The target was a Roadblock/LAMTOR2 domain-containing protein from a Thorarchaeota archaeon.

Target sequence: MSTVIGDEWKSLFENNPGFQAFAVCKDGVIIWQTTNWDLVNEAKELAQAPDAAAQSVQVNKVKYSRVASSQESYIGTSGGDEGHFLMTLVQGKTWLMALVAPESLPELAIIDLSRSAIRLIDKV

Starting antibody Fv, numbered sequentially along each chain: VH: EVQLVQSGAEVKKPGSSVKVSCKASGYTFTSNLINWVRQAPGQGLEWMGEIEPIYDLTFYAQKFQGRVTITADKSTSTAYMELSSLRSEDTAVYYCARAQFFGIFLVTMDYWGQGTTVTVSS VL: DIQMTQSPSSLSASVGDRVTITCRISENSRKSLAWYQQKPGKAPKLLIYAASNLADGVPSRFSGSGSGTDFTLTISSLQPEDFATYYCQHGSFLLFTFGQGTKLEIK

Predicted starting complex, target first:
């Protein structure tokens, strides 16, 4: 599980270096996160944000305002240099969560994250 | 006090491999990444790759992909860099360095090993 | 690929001079830029992180500035121990690039 997630993160970053942080949340619990990003105490609330169409989320004390959401995705953008927060559903209650650099286009980055989610189906 | 102590100098023949060690102390080994940087004589610094020890996750510079292997032993707080198929242009000082994050996007190499000289000659 | 260019490549100066070294990066660094000092036969030493913050134990005559693509290291009054090679370094999470270096020599 950890090796499969690590390999997927490596592939995602190598194809799109705009990704700067990555995590996998299963049933409201972080099962994997990059060293620079600790979501353990925020994971349960973040996992509910897409369904709730949350107007904003707090991630490591940074506010990300919703740009778009669906039952399977969430895009939030910061007002400064803190980039964009992305979520996409793998399956069930398993979410990929990522942060991309401010100069990235979140509507394009979510496509790359969604392809990672597809590759992780039945593997996490 | 944070320290990175590297293995001693090596003389190698073309086509062989070298494995350099980097023993870390003074911090929690799995809390930071370890980077490898080399410097050929009279030249600048060249990043080779890194390891995230908590997951054994490695990233390599494209130039070294396929020749470099970076590993870590958490039980001894030691990182290793192995470079294979050595050529004369691989003659350099090889450094390990600890990466330190400042938030998500800001990273630097705050502590460096003393360097390991590798000489590749026939 | 990120391209980094330091200017000048070498520089001669006298003790007491004000010295300025620049680093240009082909992409927006978001202040993720560090400066290192390296003396012959020694490992590099971190001077400046996040474009403008002094590392521990670094004298206040060193300062950094800039953002985006253009960055500057300044030594306000050069001391004998400051003759060394200086490198800028861009680092996002997993991509590290060094400038080619600036050798600072005694005049």
């Amino acid at each position: 599980m950890s090796t499969v997630i690590g390999d997927e993160w490596k592939s995602l970053f190598e194809n799109n270096p705009g990704f700067q942080a990555f995590a996998v949340c299963k049933d409201g619990v972080i099962i994997w996160q990059t060293t620079n990003w600790d979501l353990v105490n925020e994971a349960k609330e973040l996992a509910q944000a897409p369904d709730a169409a949350a107007q904003s989320v707090q991630v490591n004390k940074v506010k990300y305002s919703r740009v778009a959401s669906s039952q399977e995705s969430y895009i939030g953008t910061s007002g400064g240099d803190e980039g964009h927060f992305l979520m996409t559903l793998v399956q069930g209650k398993t979410w990929l969560m990522a942060l991309v650099a401010p100069e990235s286009l979140p509507e394009l980055a979510i496509i790359d994250l969604s392809r990672s989610a597809i590759r992780l189906i039945d593997k996490v | 006090e944070v320290q990175l102590v590297q293995s001693g100098a090596e003389v190698k023949k073309p086509g062989s491999s070298v494995k350099v060690s980097c023993k870390a102390s003074g911090y929690t080994f799995t809390s930071n990444l370890i980077n490898w940087v080399r410097q050929a004589p009279g030249q600048g610094l060249e990043w080779m790759g890194e390891i995230e020890p908590i997951y054994d996750l490695t990233f390599y510079a494209q130039k070294f992909q396929g020749r470099v292997t970076i590993t870590a032993d958490k039980s001894t707080s030691t990182a290793y860099m192995e470079l294979s198929s050595l050529r004369s242009e691989d003659t350099a000082v090889y450094y390990c360095a600890r990466a330190q994050f400042f938030g998500i996007f800001l990273v630097t190499m705050d502590y460096w090993g003393q360097g390991t000289t590798v000489t590749v000659s026939s | 690929d990120i391209q980094m260019t330091q200017s000048p490549s070498s520089l001669s100066a006298s003790v007491g001079d004000r010295v300025t070294i620049t680093c240009r990066i082909s992409e927006n660094s978001r202040k993720s830029l560090a400066w290192y000092q390296q003396k012959p036969g020694k490992a590099p030493k971190l001077l400046i992180y996040a474009a403008s913050n002094l590392a521990d134990g670094v004298p206040s005559r060193f300062s950094g500035s800039g953002s985006g693509t253009d960055f500057t290291l300044t030594i306000s009054s050069l001391q004998p121990e400051d003759f060394a090679t200086y490198y800028c370094q861009h680092g996002s999470f997993l991509l590290f690039t060094f400038g080619q270096g600036t050798k600072l020599e005694i005049k």

All structures and binding outcomes described here were computed, not measured.

## Round 1: heavy E52K, light R30Q

Heavy Glu52 hydrogen-bonded to the side chain and backbone of target Thr35. Light Arg30 formed salt bridges with target Asp81 and Glu103 and rested against Pro102. With E52K and R30Q together, the antibody was predicted to bind far worse.

No reliable pose emerged. Reversing the charge beside Thr35 or removing a positive charge from the acidic patch could each have been responsible. The starting design remained the current lead.

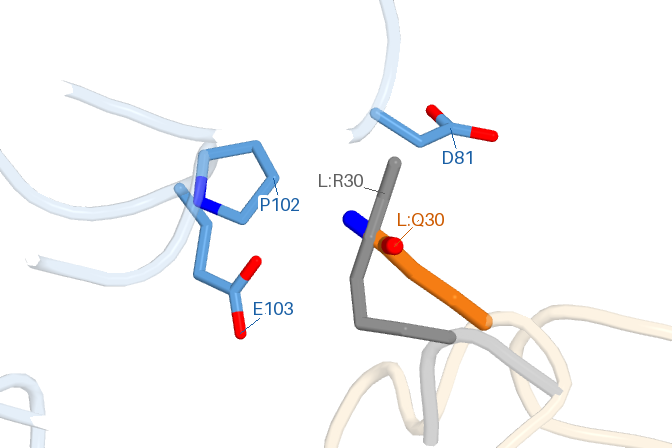
Light R30Q, overlaid on the earlier pose, with the old side chain in gray, the new one in orange, and target Asp81, Pro102 and Glu103 in blue. These views use one predicted model apiece and draw its polar contacts as dashes; the discussion ignores those that don't recur across predictions.

## Round 2: heavy F59E

In CDR-H2, heavy Phe59 lay against Lys10 and Phe13 of a target helix. F59E was expected to reduce affinity sharply and was dropped.

The variant could not be placed with confidence. Glutamate might seem a natural partner for lysine, but the ring probably supplied a nonpolar face for the lysine's carbon chain and the neighboring phenylalanine, which a carboxylate cannot do.

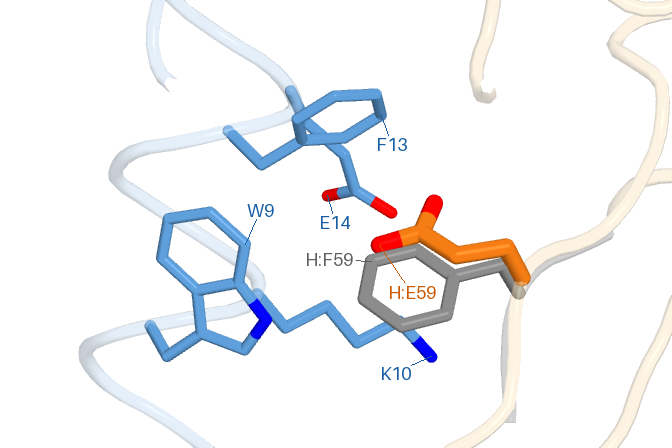
Heavy F59E, overlaid on the earlier pose, with target Trp9, Lys10, Phe13 and Glu14.

## Round 3: heavy E52I

E52I put a hydrophobic residue in place of heavy Glu52, the hydrogen-bond partner of target Thr35. Predicted binding was far worse, so the current lead stood.

Again there was no trustworthy pose to inspect. A branched, nonpolar side chain may have fitted poorly beside the polar groups of this target loop.

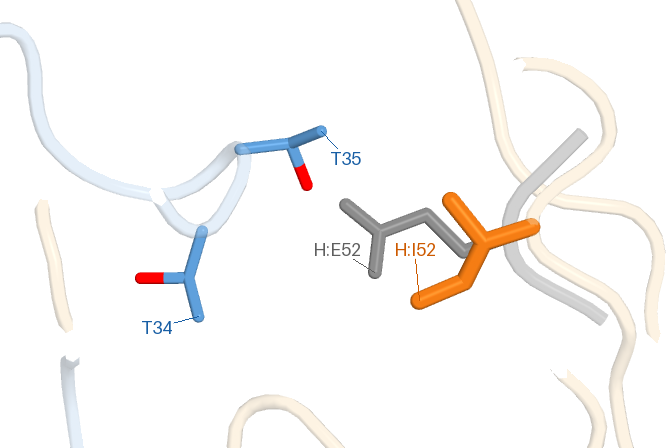
Heavy E52I beside target Thr34 and Thr35.

## Round 4: heavy G103N

Heavy Gly103, in CDR-H3, only grazed target Asn36. G103N left expected affinity about the same and was not kept.

The asparagine found no lasting partner, suggesting that it added little to the interface. Elsewhere, heavy Phe101 gained contact with target Thr35, heavy Glu52 lost its bond to the Thr35 backbone, and heavy Phe105 left target Ala101.

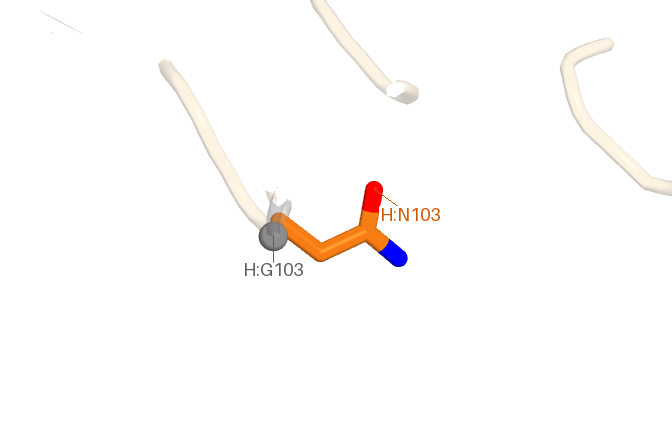
Heavy G103N, with no target residue near enough to be drawn.

## Round 5: light F93H

Light Phe93, in CDR-L3, contacted target Trp9, Thr34 and Asn36, while its backbone hydrogen-bonded to Gln20. The F93H variant was predicted to bind about as well as the current lead, which stayed in place.

Histidine merely brushed target Phe13. Light Leu95 lost contact with that residue, and heavy Glu52 lost its bonds to target Thr35. The contacts did not explain why these losses cost so little, but they cautioned against blaming round 3 on missing hydrogen bonds alone.

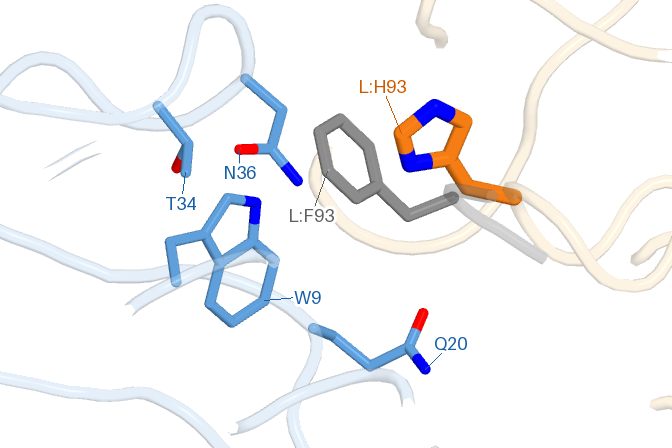
Light F93H with target Trp9, Gln20, Thr34 and Asn36.

## Round 6: light R30E

R30E reversed the charge of light Arg30, the CDR-L1 residue that paired with target Asp81 and Glu103 and touched Pro102. This substitution was expected to reduce affinity and was set aside.

The glutamate held no stable contact, probably because the acidic patch repelled it. Heavy Phe101 and Ile104 picked up packing against target Thr35 and Asn36, respectively, while heavy Phe105 lost target Ala101.

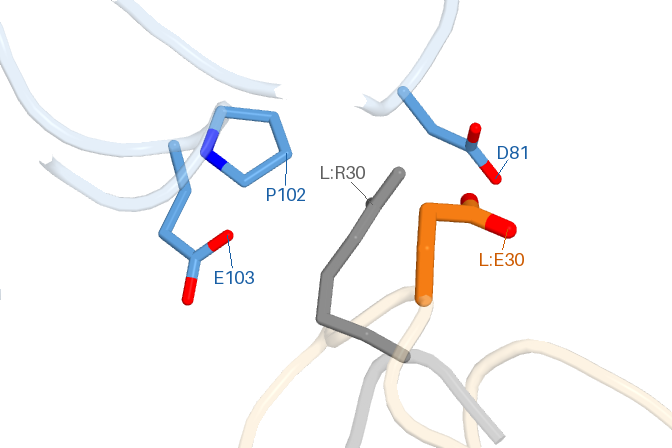
Light R30E with target Asp81, Pro102 and Glu103.

## Round 7: heavy F101L, light F93M

Heavy Phe101 leaned on target Asn36, which light Phe93 also touched, along with target Trp9, Gln20 and Thr34. Removing both rings through F101L and F93M gave a variant predicted to bind far worse, and neither substitution was retained.

The modelled pose was too uncertain to read. The flat rings may have supported the fit around target Asn36, but the separate effects of the substitutions were unknown.

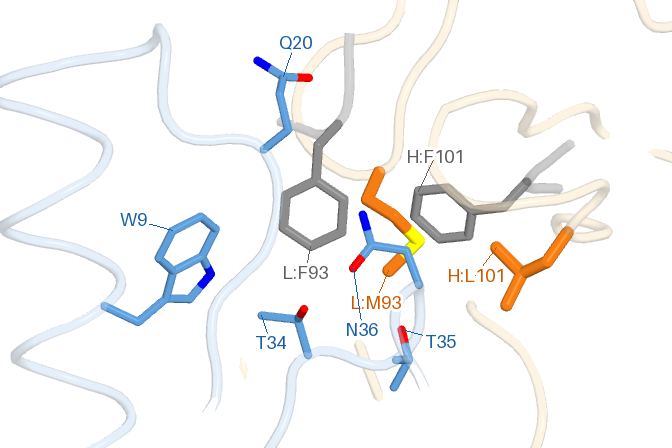
Light F93M and heavy F101L with target Trp9, Gln20, Thr34, Thr35 and Asn36.

## Round 8: heavy T58Y, heavy G103H

Heavy Thr58 hydrogen-bonded through its backbone to target Lys10, and heavy Gly103 lightly touched target Asn36. T58Y and G103H enlarged both residues. Expected affinity fell, leaving the current lead unchanged.

Tyrosine kept the backbone bond, and histidine made no persistent contact. Heavy Ile104 shifted from target Gln20 to Ala21, and heavy Phe105 reached target Pro102. The added bulk may have disturbed the loops while making no new contacts of its own.

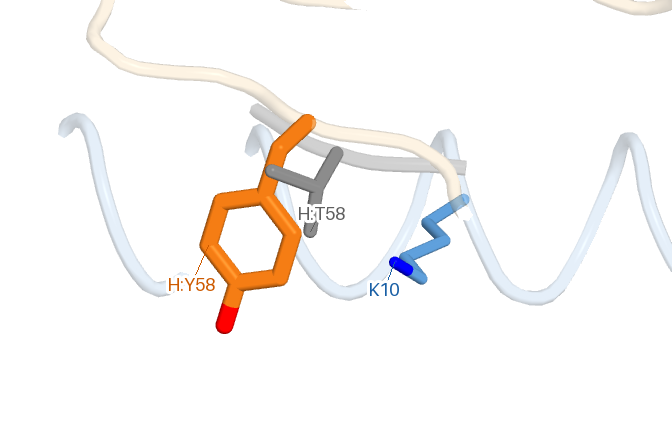
Heavy T58Y beside target Lys10.

## Round 9: heavy I104P

In CDR-H3, heavy Ile104 sat against target Gln20, Trp37 and Leu99, with its backbone bonded to Asn36. I104P was expected to enhance affinity, and this variant became the current lead.

Proline kept the Asn36 bond and the Leu99 contact but gave up the others, while heavy Phe101 gained contact with target Thr35. Because proline restricts the backbone, it may have held the loop in a shape suited to binding, which could outweigh some lost packing.

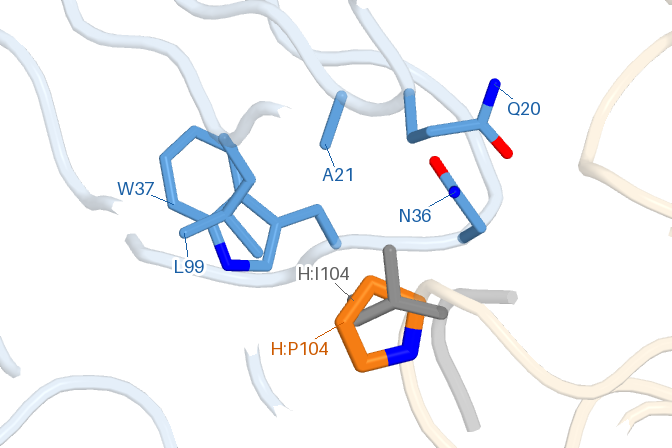
Heavy I104P with target Gln20, Ala21, Asn36, Trp37 and Leu99.

## Round 10: heavy L33N, light S32R

Heavy Leu33, in CDR-H1, scarcely reached target Thr35, and light Ser32, in CDR-L1, had no consistent partner. The variant carrying L33N and S32R was predicted to bind better and took over as the current lead.

Heavy Asn33 hydrogen-bonded to target Thr35 as heavy Glu52 let go of it. Light Arg32 formed a salt bridge with target Glu103, light Arg30 gained packing and a salt bridge with target Asp81, and light Phe93 lost target Thr34. Both new residues matched their surroundings, an amide beside a hydroxyl and a positive charge beside an acid, so either or both may have helped.

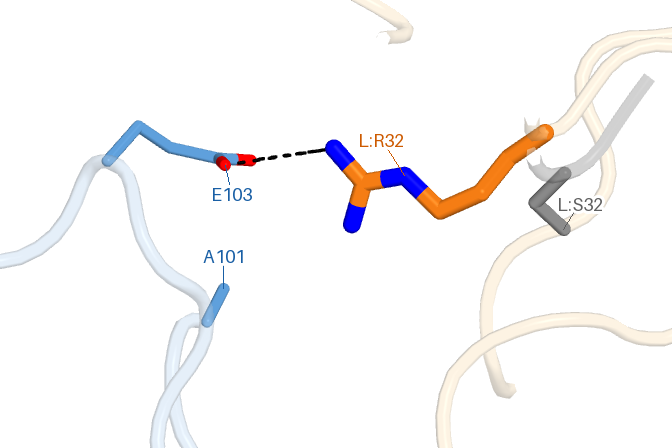
Light S32R with target Ala101 and Glu103.

## Round 11: heavy Y55H, light F93L

Heavy Tyr55 lay against Trp32 on a target strand and hydrogen-bonded to the backbone of Gln33. Light Phe93 by now touched target Trp9 and Phe13, with its backbone still bonded to Gln20. Together, Y55H and F93L were expected to enhance affinity, and both entered the current lead.

Histidine preserved the tyrosine's interactions. Leucine kept Trp9 and the backbone bond, and packed against Gln20 instead of Phe13. Light Arg30 lost its packing against target Asp81. Smaller side chains may have settled more comfortably, though neither substitution could be credited alone.

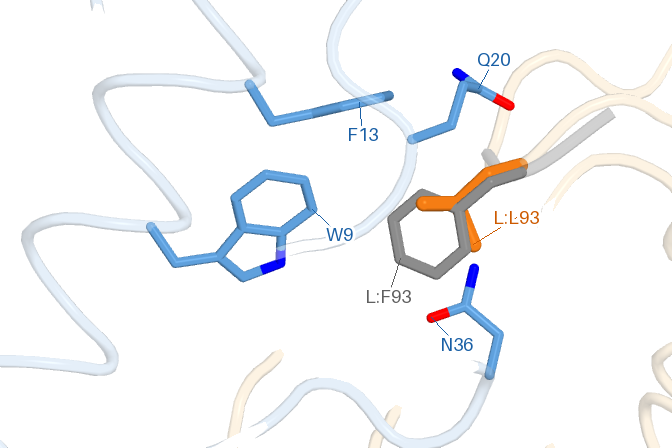
Light F93L with target Trp9, Phe13, Gln20 and Asn36.

## Round 12: heavy L57E

Heavy Leu57 nestled against Gly6 and Lys10 on the target helix. With L57E, predicted binding became far worse, and the substitution was discarded.

Glutamate still touched Gly6 but lost Lys10 and sat close to target Asp7. Repulsion between the acids probably compounded the loss of nonpolar packing. As in round 2, a nearby lysine was not enough to make glutamate suitable.

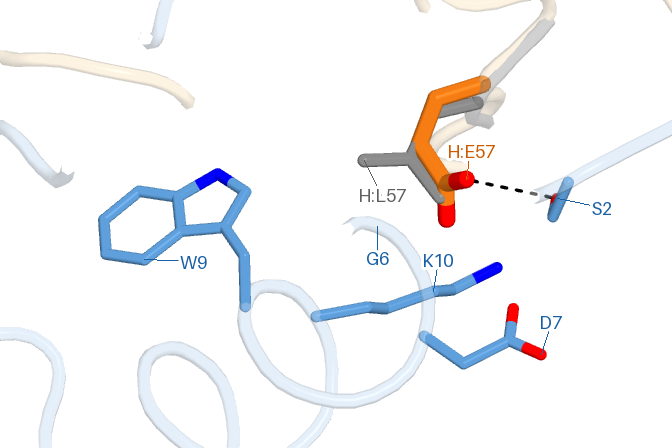
Heavy L57E with target Ser2, Gly6, Asp7, Trp9 and Lys10.

## Round 13: light L94Y

Light Leu94 contacted target Phe13. L94Y made no appreciable difference to expected affinity, so leucine stayed.

Tyrosine kept Phe13 and added both packing and a hydrogen bond with target Trp9, but neighboring light Leu95 lost target Pro17. The gain and loss may have cancelled, or the new bond may simply have replaced one to water.

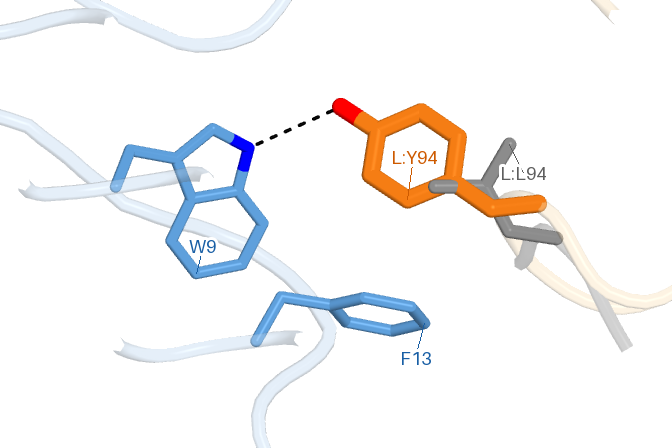
Light L94Y with target Trp9 and Phe13.

## Round 14: heavy F102R, light L94Y

F102R changed heavy Phe102, which had no regular contact with the target, while L94Y again replaced light Leu94 beside target Phe13. The pair was predicted to bind much like the current lead and was not adopted.

Tyrosine repeated its interactions from round 13, and arginine found no partner. Heavy His55 gained a hydrogen bond to target Trp32, while heavy Asn33 and light Leu95 lost packing against target Thr35 and Pro17, respectively. Comparison with L94Y alone suggested that heavy position 102 contributed little.

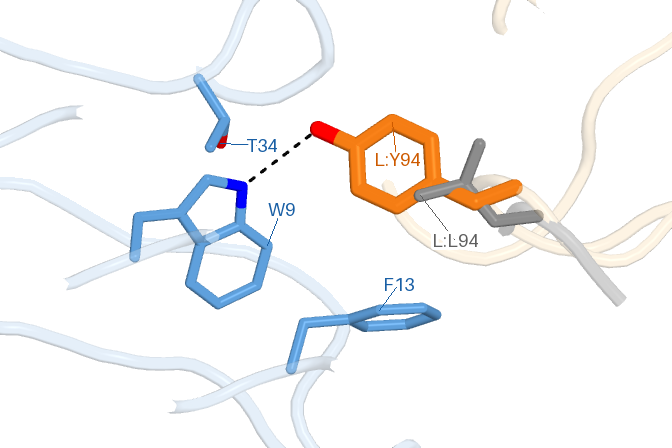
Light L94Y with target Trp9, Phe13 and Thr34.

## Round 15: heavy G103P, light L95N

Heavy Gly103 skimmed target Asn36, and light Leu95 rested on target Pro17. Expected affinity was essentially unchanged by G103P with L95N, and the current lead was kept.

Neither new residue engaged the target consistently. Heavy Pro104 exchanged its interactions with target Asn36 and Leu99 for contact with Glu82, and heavy Phe105 gained target Gly83 and Pro102. CDR-H3 seemed to have found an alternative fit that offset the losses.

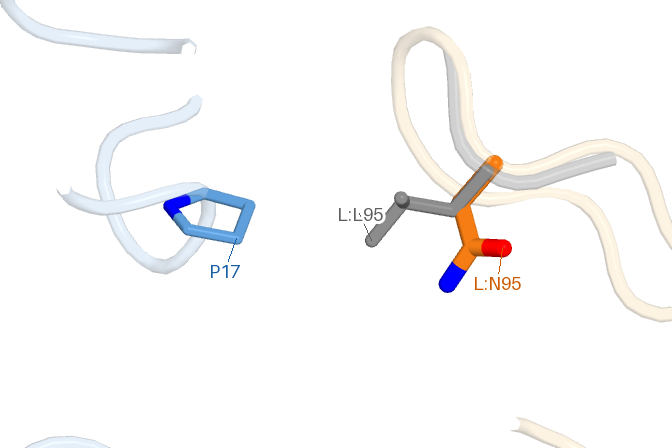
Light L95N beside target Pro17.

## Round 16: heavy L57Y

L57Y placed an aromatic ring where heavy Leu57 met target Gly6 and Lys10. It was expected to reduce affinity greatly and was not carried forward.

Tyrosine touched target Gly6 and Asp7 and even hydrogen-bonded to Asp7, but it lost Lys10, just as glutamate had. Charge repulsion could not explain both results. More likely, leucine's size and nonpolar shape suited this stretch of helix.

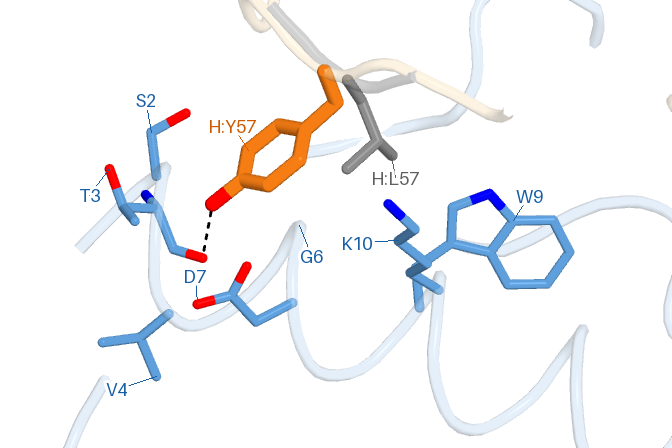
Heavy L57Y with nearby target residues, including Gly6, Asp7, Trp9 and Lys10.

## Round 17: heavy F59E, light L93V

Heavy Phe59 covered target Lys10 and Phe13, while light Leu93 touched target Trp9 and Gln20 and bonded to the latter through its backbone. The variant with F59E and L93V was predicted to bind far worse and was rejected.

Glutamate lost the ring's contacts and lay near the like charge of target Glu14. Valine kept Gln20 but lost Trp9. Elsewhere, heavy Glu52 returned to target Thr35 as heavy Asn33 lost packing there, heavy His55 bonded to target Trp32, and light Leu95 left target Pro17. Given round 2, F59E was the likelier cause, although L93V may have contributed.

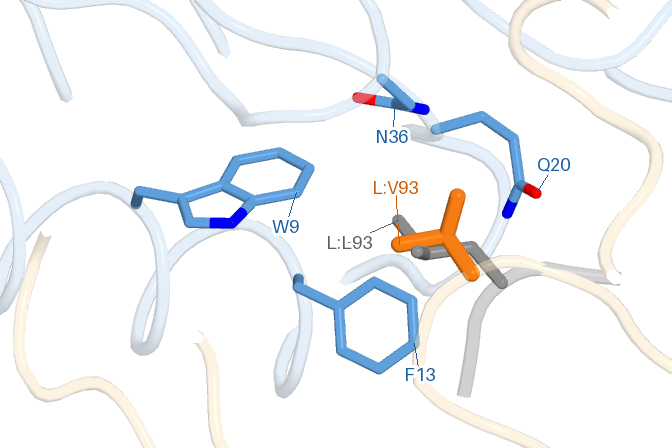
Light L93V with target Trp9, Phe13, Gln20 and Asn36.

## The resulting design

The best design was the lead from round 11, carrying heavy L33N, Y55H and I104P with light S32R and F93L. It was predicted to bind far better than the start, and its interface was modelled with confidence.

Final sequence: VH: EVQLVQSGAEVKKPGSSVKVSCKASGYTFTSNNINWVRQAPGQGLEWMGEIEPIHDLTFYAQKFQGRVTITADKSTSTAYMELSSLRSEDTAVYYCARAQFFGPFLVTMDYWGQGTTVTVSS VL: DIQMTQSPSSLSASVGDRVTITCRISENSRKRLAWYQQKPGKAPKLLIYAASNLADGVPSRFSGSGSGTDFTLTISSLQPEDFATYYCQHGSLLLFTFGQGTKLEIK

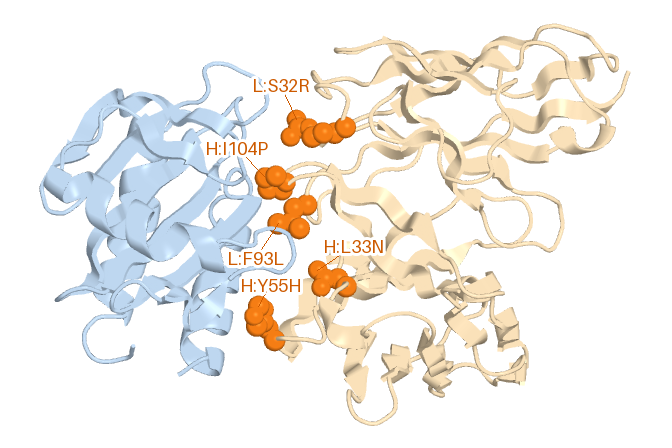
The whole final complex, with the target in pale blue, the antibody in pale orange and side chains that differ from the start as orange spheres.

Against the target helix, the predictions favored nonpolar side chains of matching shape: heavy Leu57 on target Gly6 and Lys10, and heavy Phe59 on target Lys10 and Phe13. Light Leu93, Leu94 and Leu95 extended that surface over target Trp9, Phe13 and Pro17 and tolerated some variation. The acidic patch at target Asp81 and Glu103 favored positive charge, supplied by light Arg30 and Arg32.

Target Thr35 appeared to suit a polar partner such as heavy Asn33, and target Trp32 and Gln33 a hydrogen-bonding ring at heavy position 55. In CDR-H3, the favored arrangement was a rigid Pro104, with heavy Phe101 against target Thr35 and Asn36 and heavy Phe105 against the surface around target Leu99. Of the retained substitutions, only I104P was tested alone.

The predictions argued against acidic residues at heavy 57, heavy 59 or light 30, tyrosine at heavy 57, and isoleucine at heavy 52. They also disfavored heavy E52K with light R30Q, heavy F101L with light F93M, and heavy T58Y with G103H. Overall, they favored matching local shape and charge over simply adding contacts.